# Nanobody design against rubredoxin

The target is a bacterial rubredoxin, a small iron-binding electron carrier. The site takes in its N-terminal end, the neighbouring strands and loops, and its C-terminal tail. The binder is a 121-residue nanobody.

Target sequence: MAHPEEMYRCQTVNCGYVYDPDRGDRKGKIPKGTAFEDLPDDWKCPICGASKKAFRPLAGPGSVG

Starting nanobody: QVQLVESGGGLVQAGGSLRLSCAASGFTFSRGLFRWYRQAPGKEREWVAAIDVRYGSTYYADSVKGRFTISRDNAKNTVYLQMNSLKPEDTAVYYCNVIDYDYDYYAREYWGQGTQVTVSA

Here is the predicted structure of the unmutated complex.
Amino acid sequence: MAHPEEMYRCQTVNCGYVYDPDRGDRKGKIPKGTAFEDLPDDWKCPICGASKKAFRPLAGPGSVG
Amino acid sequence: QVQLVESGGGLVQAGGSLRLSCAASGFTFSRGLFRWYRQAPGKEREWVAAIDVRYGSTYYADSVKGRFTISRDNAKNTVYLQMNSLKPEDTAVYYCNVIDYDYDYYAREYWGQGTQVTVSA
């Protein structure tokens, strides 16, 4: 499991999917070790389809809603 | 039902110390990330600190590094924020928050009601 500043949670109401770089995203063809910042701009939340803009890190200045 | 209850806020002079507590109930304390946020009047909420419940790793905003310490009491399901060398700009309502993650790729988020910290010049 990655550090919380490297993990991102979908902020869409009733979603809450967590992107973990150590897991990647099998559905989206994202290999393990891919930082959230390096995800394609058109990558979508595998659960609800939200864009990267709906995500915030679990820790750090950007984690504020 | 998850509940977070903050306590320990109050009025303190600049240079003083306070310890905030966040008592948690209603979830498994074996994983998750506890976070402290604060919001001063007329300002946006800001992140202050975090602790990973499983590994004990701690994380701090630059503005509080070296002055604030987040910790956990395993026996009490409680997270603390020790605030030293307090400054008037630390005046805010402090909120405890938990992300309960690694739950089939989902994380639930819970907030406390907040506790007021006021630091006088």

Residues are numbered sequentially along each chain, not by an antibody scheme. All structures and changes in binding come from computation, and none has been checked by experiment. Each candidate carries one mutation in the best design so far, and that design changes only when a mutation is carried forward.

## CDR3 and CDR1 around the target's Leu58

I99R replaces the binder's Ile99, a CDR3 residue that rests against the target's Leu58. The candidate is predicted to bind far more loosely than the starting design. It has no reliable bound pose, plausibly because a long, charged side chain suits neither a hydrophobic partner nor the nearby positive charge of the target's Arg9.

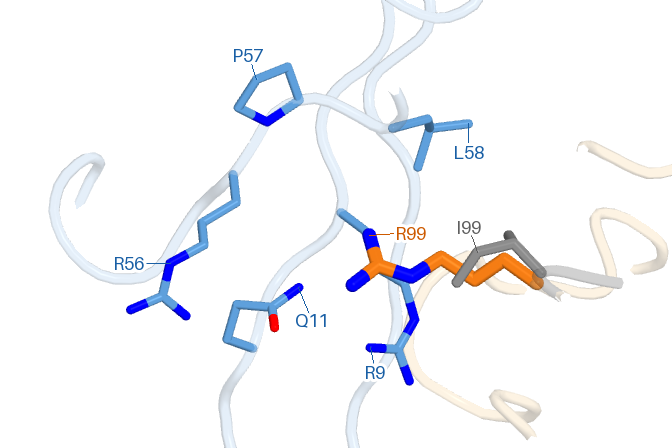
I99R overlaid on the earlier pose near the target's Arg9, Gln11 and Leu58, with the old side chain gray, the new one orange and target residues blue. In every panel, a dashed line is a polar contact in that particular model; the text counts only contacts that most of the models share.

D100E lengthens the next CDR3 residue, Asp100, which has no lasting contact with the target. Predicted binding is impaired, and the placement of the nanobody becomes uncertain. The contacts do not explain this, though the aspartate may help shape the loop.

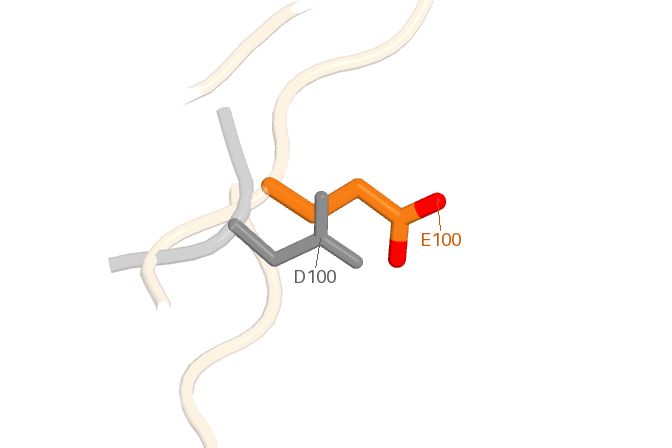
D100E, with no target residue close enough to be drawn.

I99P puts proline in place of the isoleucine that touches the target's Leu58. This makes computed binding much weaker, and no dependable complex emerges. Proline has less reach and no backbone NH, so it may disturb both the contact and the base of CDR3.

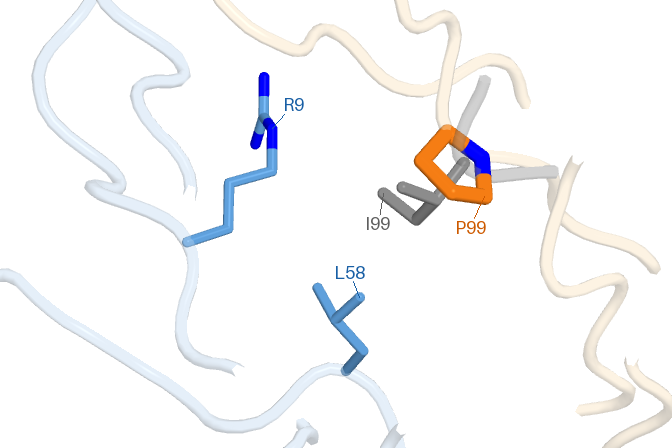
I99P overlaid on the earlier pose beside the target's Arg9 and Leu58.

L33P changes the binder's Leu33, in CDR1, which lies against the target's Pro4 and Leu58. The nanobody is expected to bind far less tightly than before, and its position on the target is unresolved. Proline probably removes useful hydrophobic surface and strains the local backbone.

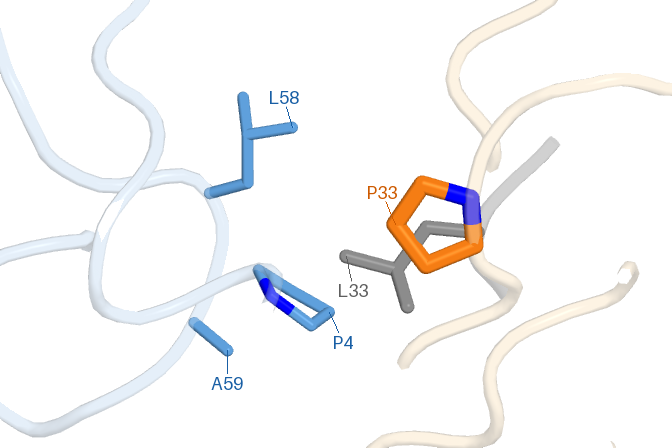
L33P overlaid on the earlier pose near the target's Pro4, Leu58 and Ala59.

I99L swaps Ile99, still in contact with the target's Leu58, for its isomer. Modelled binding improves, and the mutation is carried forward. Leu99 keeps that contact, while the binder's Tyr106 gains one with the target's Tyr17. Moving the branch away from the backbone may preserve the hydrophobic fit while letting CDR3 settle better.

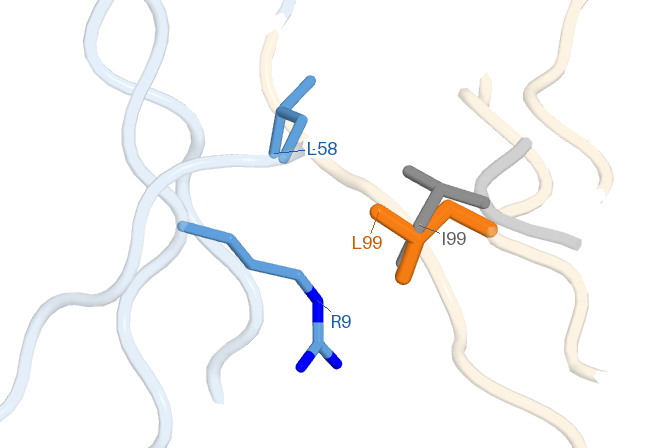
I99L beside the target's Arg9 and Leu58.

R35Y replaces the binder's Arg35, a CDR1 residue that hydrogen-bonds to the backbone of the target's Leu58. The change is predicted to weaken binding sharply, and it leaves no trustworthy pose. Tyrosine can donate a hydrogen bond, but its rigid ring probably cannot aim it as arginine does.

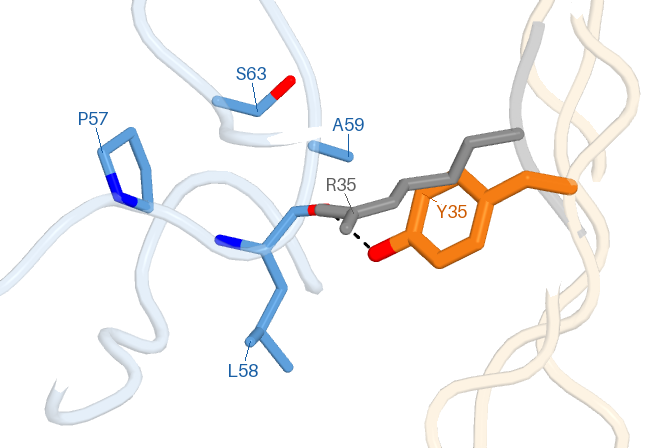
R35Y near the target's Pro57, Leu58, Ala59 and Ser63.

L33I shifts the branch point of Leu33, which touches the target's Pro4 and Leu58. Modelled binding is looser than in the best design so far. Ile33 reaches only Pro4, and the binder's Tyr101 loses touch with the target's Met1. Shape seems to matter here as well as hydrophobicity, with leucine better able to reach Leu58.

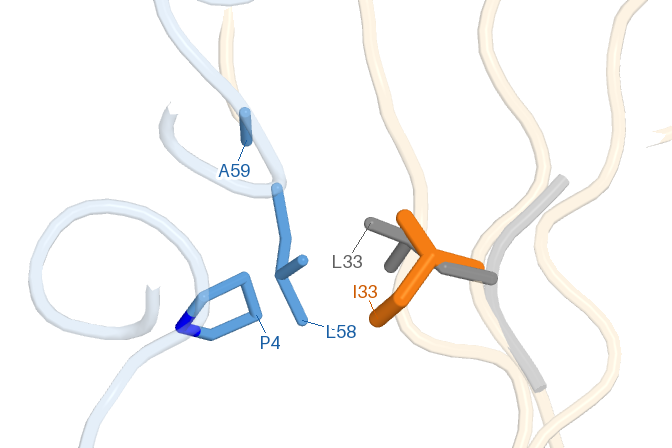
L33I among the target's Pro4, Leu58 and Ala59.

## CDR3 along the target's strand edge

A107L enlarges the binder's Ala107, whose backbone hydrogen-bonds to the target's Arg9 and to the backbone of its Gly16. Computed binding is severely impaired, with no well-defined complex. These bonds need a close approach, which a bulky side chain probably blocks.

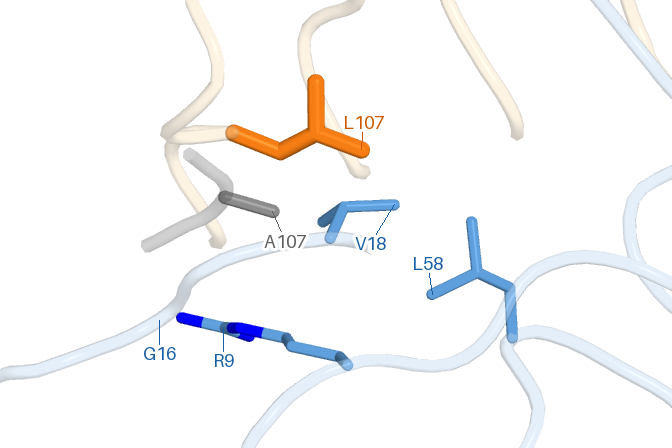
A107L near the target's Arg9, Gly16, Val18 and Leu58.

Y105P replaces the binder's Tyr105, which lies against the target's Tyr17 and Arg23 and pairs backbone to backbone with its Val18. This makes predicted binding weaker. Pro105 keeps the Tyr17 contact and the Val18 bond but loses Arg23. The binder's Asp104 trades a backbone hydrogen bond to Arg23 for a salt bridge, and its Tyr59 picks up the target's Glu5. Proline's rigidity may be the cost, though the contacts do not settle it.

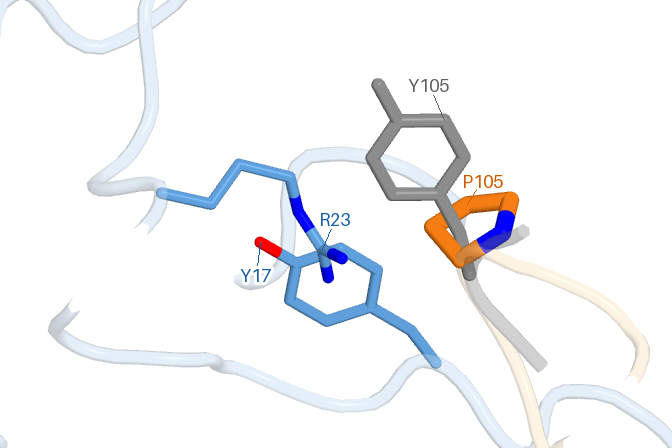
Y105P beside the target's Tyr17 and Arg23.

## CDR2 beside the target's tail

A50S adds a hydroxyl to the binder's Ala50, in CDR2, which only grazes the target's Ala59. The candidate is expected to hold the target more loosely. Ser50 is just as marginal a contact, while the binder's Trp47 loses Ala59 and its Tyr59 gains the target's Glu5. A polar group may unsettle the nonpolar packing around Trp47.

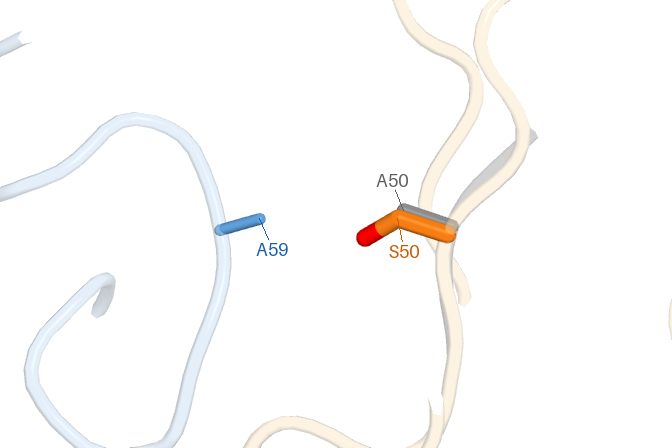
A50S next to the target's Ala59.

## CDR3 near the target's Arg9 and Tyr17

E109D shortens the binder's Glu109, which forms a salt bridge with the target's Arg9. Predicted binding is greatly impaired, and no convincing pose remains. Since the charge is unchanged, the likely problem is reach.

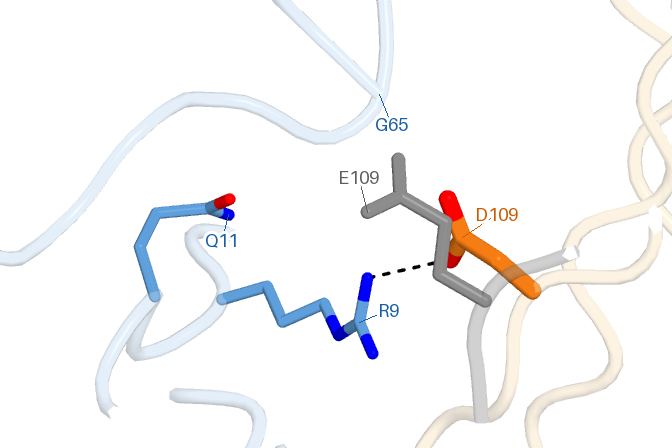
E109D near the target's Arg9, Gln11 and Gly65.

Y106I replaces the binder's Tyr106, which now touches the target's Tyr17 and Ile47. The mutation makes modelled binding stronger and joins I99L in the best design so far. Ile106 keeps both contacts and adds the target's Gly16. Elsewhere, the binder's Arg35 gains a hydrogen bond to the backbone of the target's Gly65, and its Asp104 loses the backbone bond to the target's Arg23. A compact aliphatic side chain probably nestles closer to this surface than the ring does.

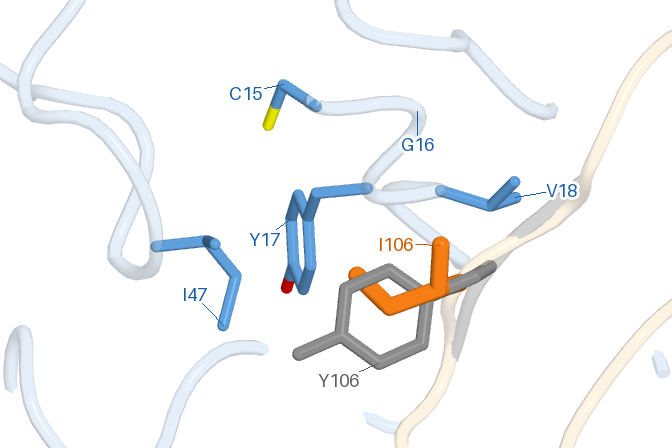
Y106I among the target's Cys15, Gly16, Tyr17, Val18 and Ile47.

## CDR1 at the tail and CDR3 at the strand

R35M removes the charge of the binder's Arg35, which now hydrogen-bonds to the backbones of the target's Leu58 and Gly65 and also rests on Gly65. Binding is expected to be far looser. Met35 merely brushes the target's Arg9 and Leu58. The binder's Tyr37 leaves the target's Ser63 for the Leu58 backbone, and its Leu33 moves from Leu58 to the target's Met1. Length without hydrogen-bond donors appears insufficient.

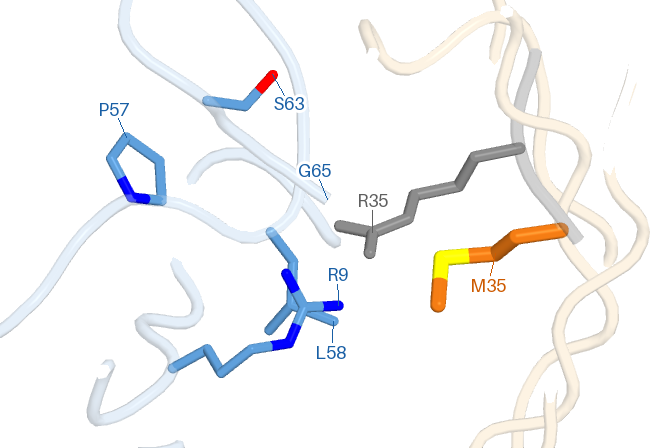
R35M near the target's Arg9, Leu58, Ser63 and Gly65.

Y105V puts valine in place of Tyr105, with its contacts to the target's Tyr17 and Arg23 and its backbone bond to Val18. Computed binding suffers badly. Val105 holds no stable contact, and the binder also loses Arg35's bond to the target's Gly65 and Tyr101's contact with its Met1. Branching next to the backbone may push this stretch of CDR3 out of place.

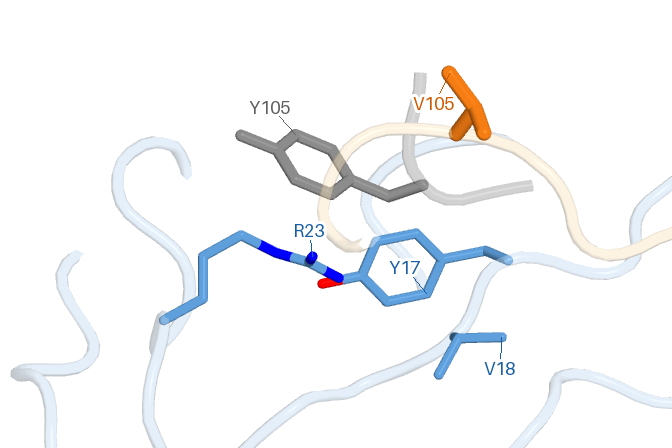
Y105V near the target's Tyr17, Val18 and Arg23.

R35L places leucine where Arg35 bonds to the target's Leu58 and Gly65 backbones. This makes predicted binding much weaker. Leu35 does touch Leu58, but the pose shifts: the binder's Tyr37 abandons the target's Ser63 to bond with its Arg9 and Leu58, and Leu33 again exchanges Leu58 for Met1. Arginine's hydrogen bonding seems to hold the tail in register in a way that hydrophobic contact cannot.

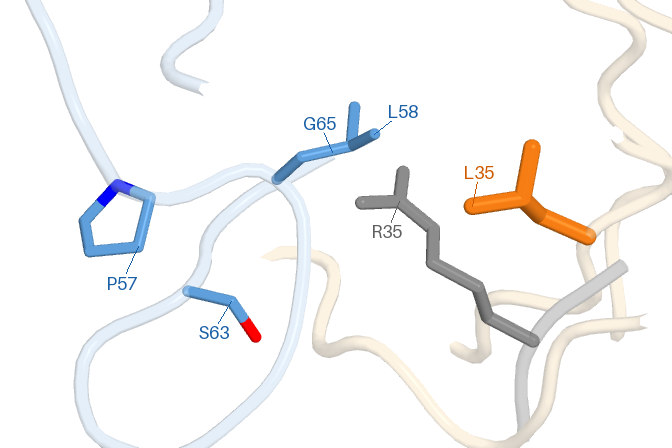
R35L near the target's Pro57, Leu58, Ser63 and Gly65.

## The target's N-terminus and the strand beside it

D52V changes the binder's Asp52, a CDR2 residue with no persistent target contact. The candidate is predicted to bind more tightly than the best design so far and takes its place. Val52 meets the target's Met1, the binder's Tyr101 gains the target's Met7 and Val18, and Trp47 picks up the target's Pro61. The binder's Arg35 and Tyr37 lose their hold on the target's Gly65, which therefore looks dispensable. The gain probably comes from giving Met1 a nonpolar partner in place of an unpaired charge.

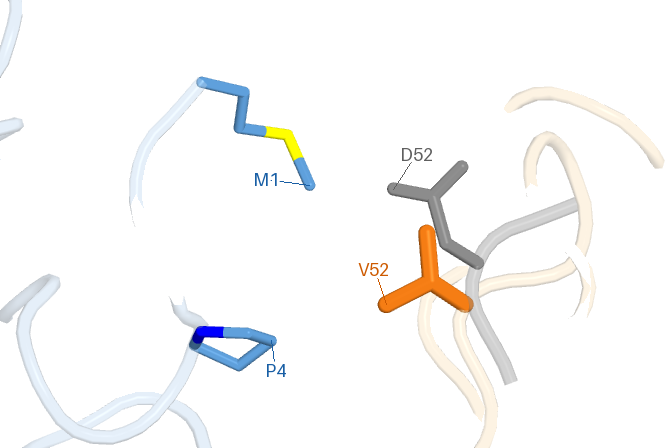
D52V beside the target's Met1 and Pro4.

Y105E introduces an acid at Tyr105, which still contacts the target's Tyr17, Val18 and Arg23. Predicted binding is essentially preserved, and the best design so far keeps its tyrosine. Glu105 retains the Tyr17 contact and the Val18 backbone bond, but neither rests on Arg23 nor forms a salt bridge with it. A ring thus seems optional, perhaps because a flexible chain can lie along Tyr17 without disturbing the backbone.

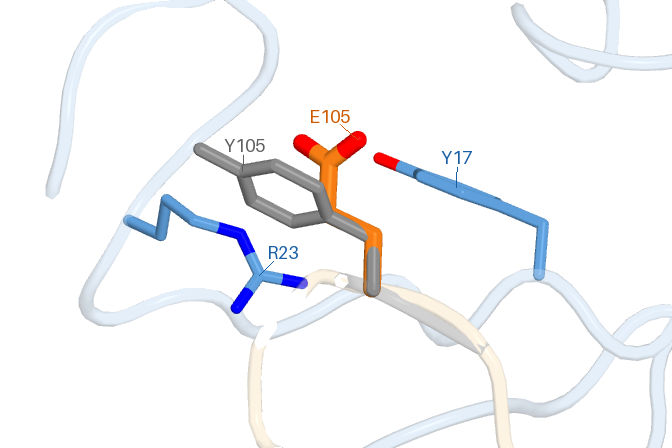
Y105E beside the target's Tyr17 and Arg23.

## The resulting design

The best design overall combines I99L, Y106I and D52V. It has a confidently modelled interface and is predicted to bind far better than the starting nanobody.

Final nanobody: QVQLVESGGGLVQAGGSLRLSCAASGFTFSRGLFRWYRQAPGKEREWVAAIVVRYGSTYYADSVKGRFTISRDNAKNTVYLQMNSLKPEDTAVYYCNVLDYDYDYIAREYWGQGTQVTVSA

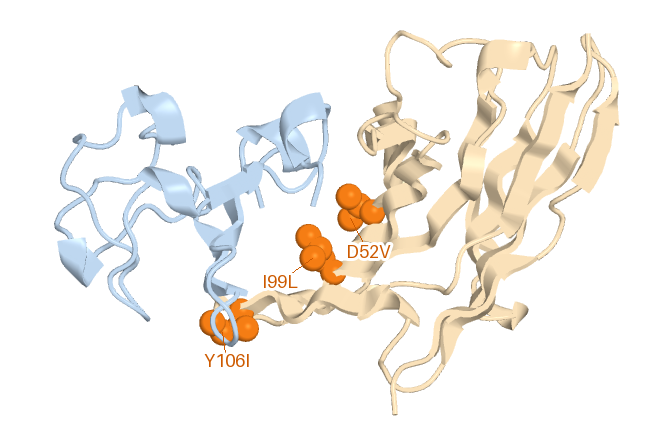
The whole final complex, with the target pale blue, the binder pale orange and the side chains that differ from the start as orange spheres.

## What this target wants from a binder

Around the target's Leu58, the predictions favor leucine at binder positions 33 and 99, and arginine at 35 to bond with the backbone. The binder's framework residues Tyr37 and Trp47, which were not varied, hold the tail from Ala59 to Val64. Alanine is preferred to serine at nearby position 50, and valine to aspartate at 52, facing the target's Met1.

Along the strand edge, they favor backbone pairing from binder positions 105 and 107 to the target's Val18 and Gly16. That goes with tyrosine or glutamate at 105, a compact isoleucine at 106 and a small alanine at 107. Position 109 appears to need glutamate's full length to reach the target's Arg9.

The predictions argue against proline at binder positions 33, 99 and 105, arginine at 99, valine at 105, bulk at 107, and aromatic or hydrophobic replacements for Arg35. Conservative swaps also need care, since L33I, D100E and E109D all weaken computed binding.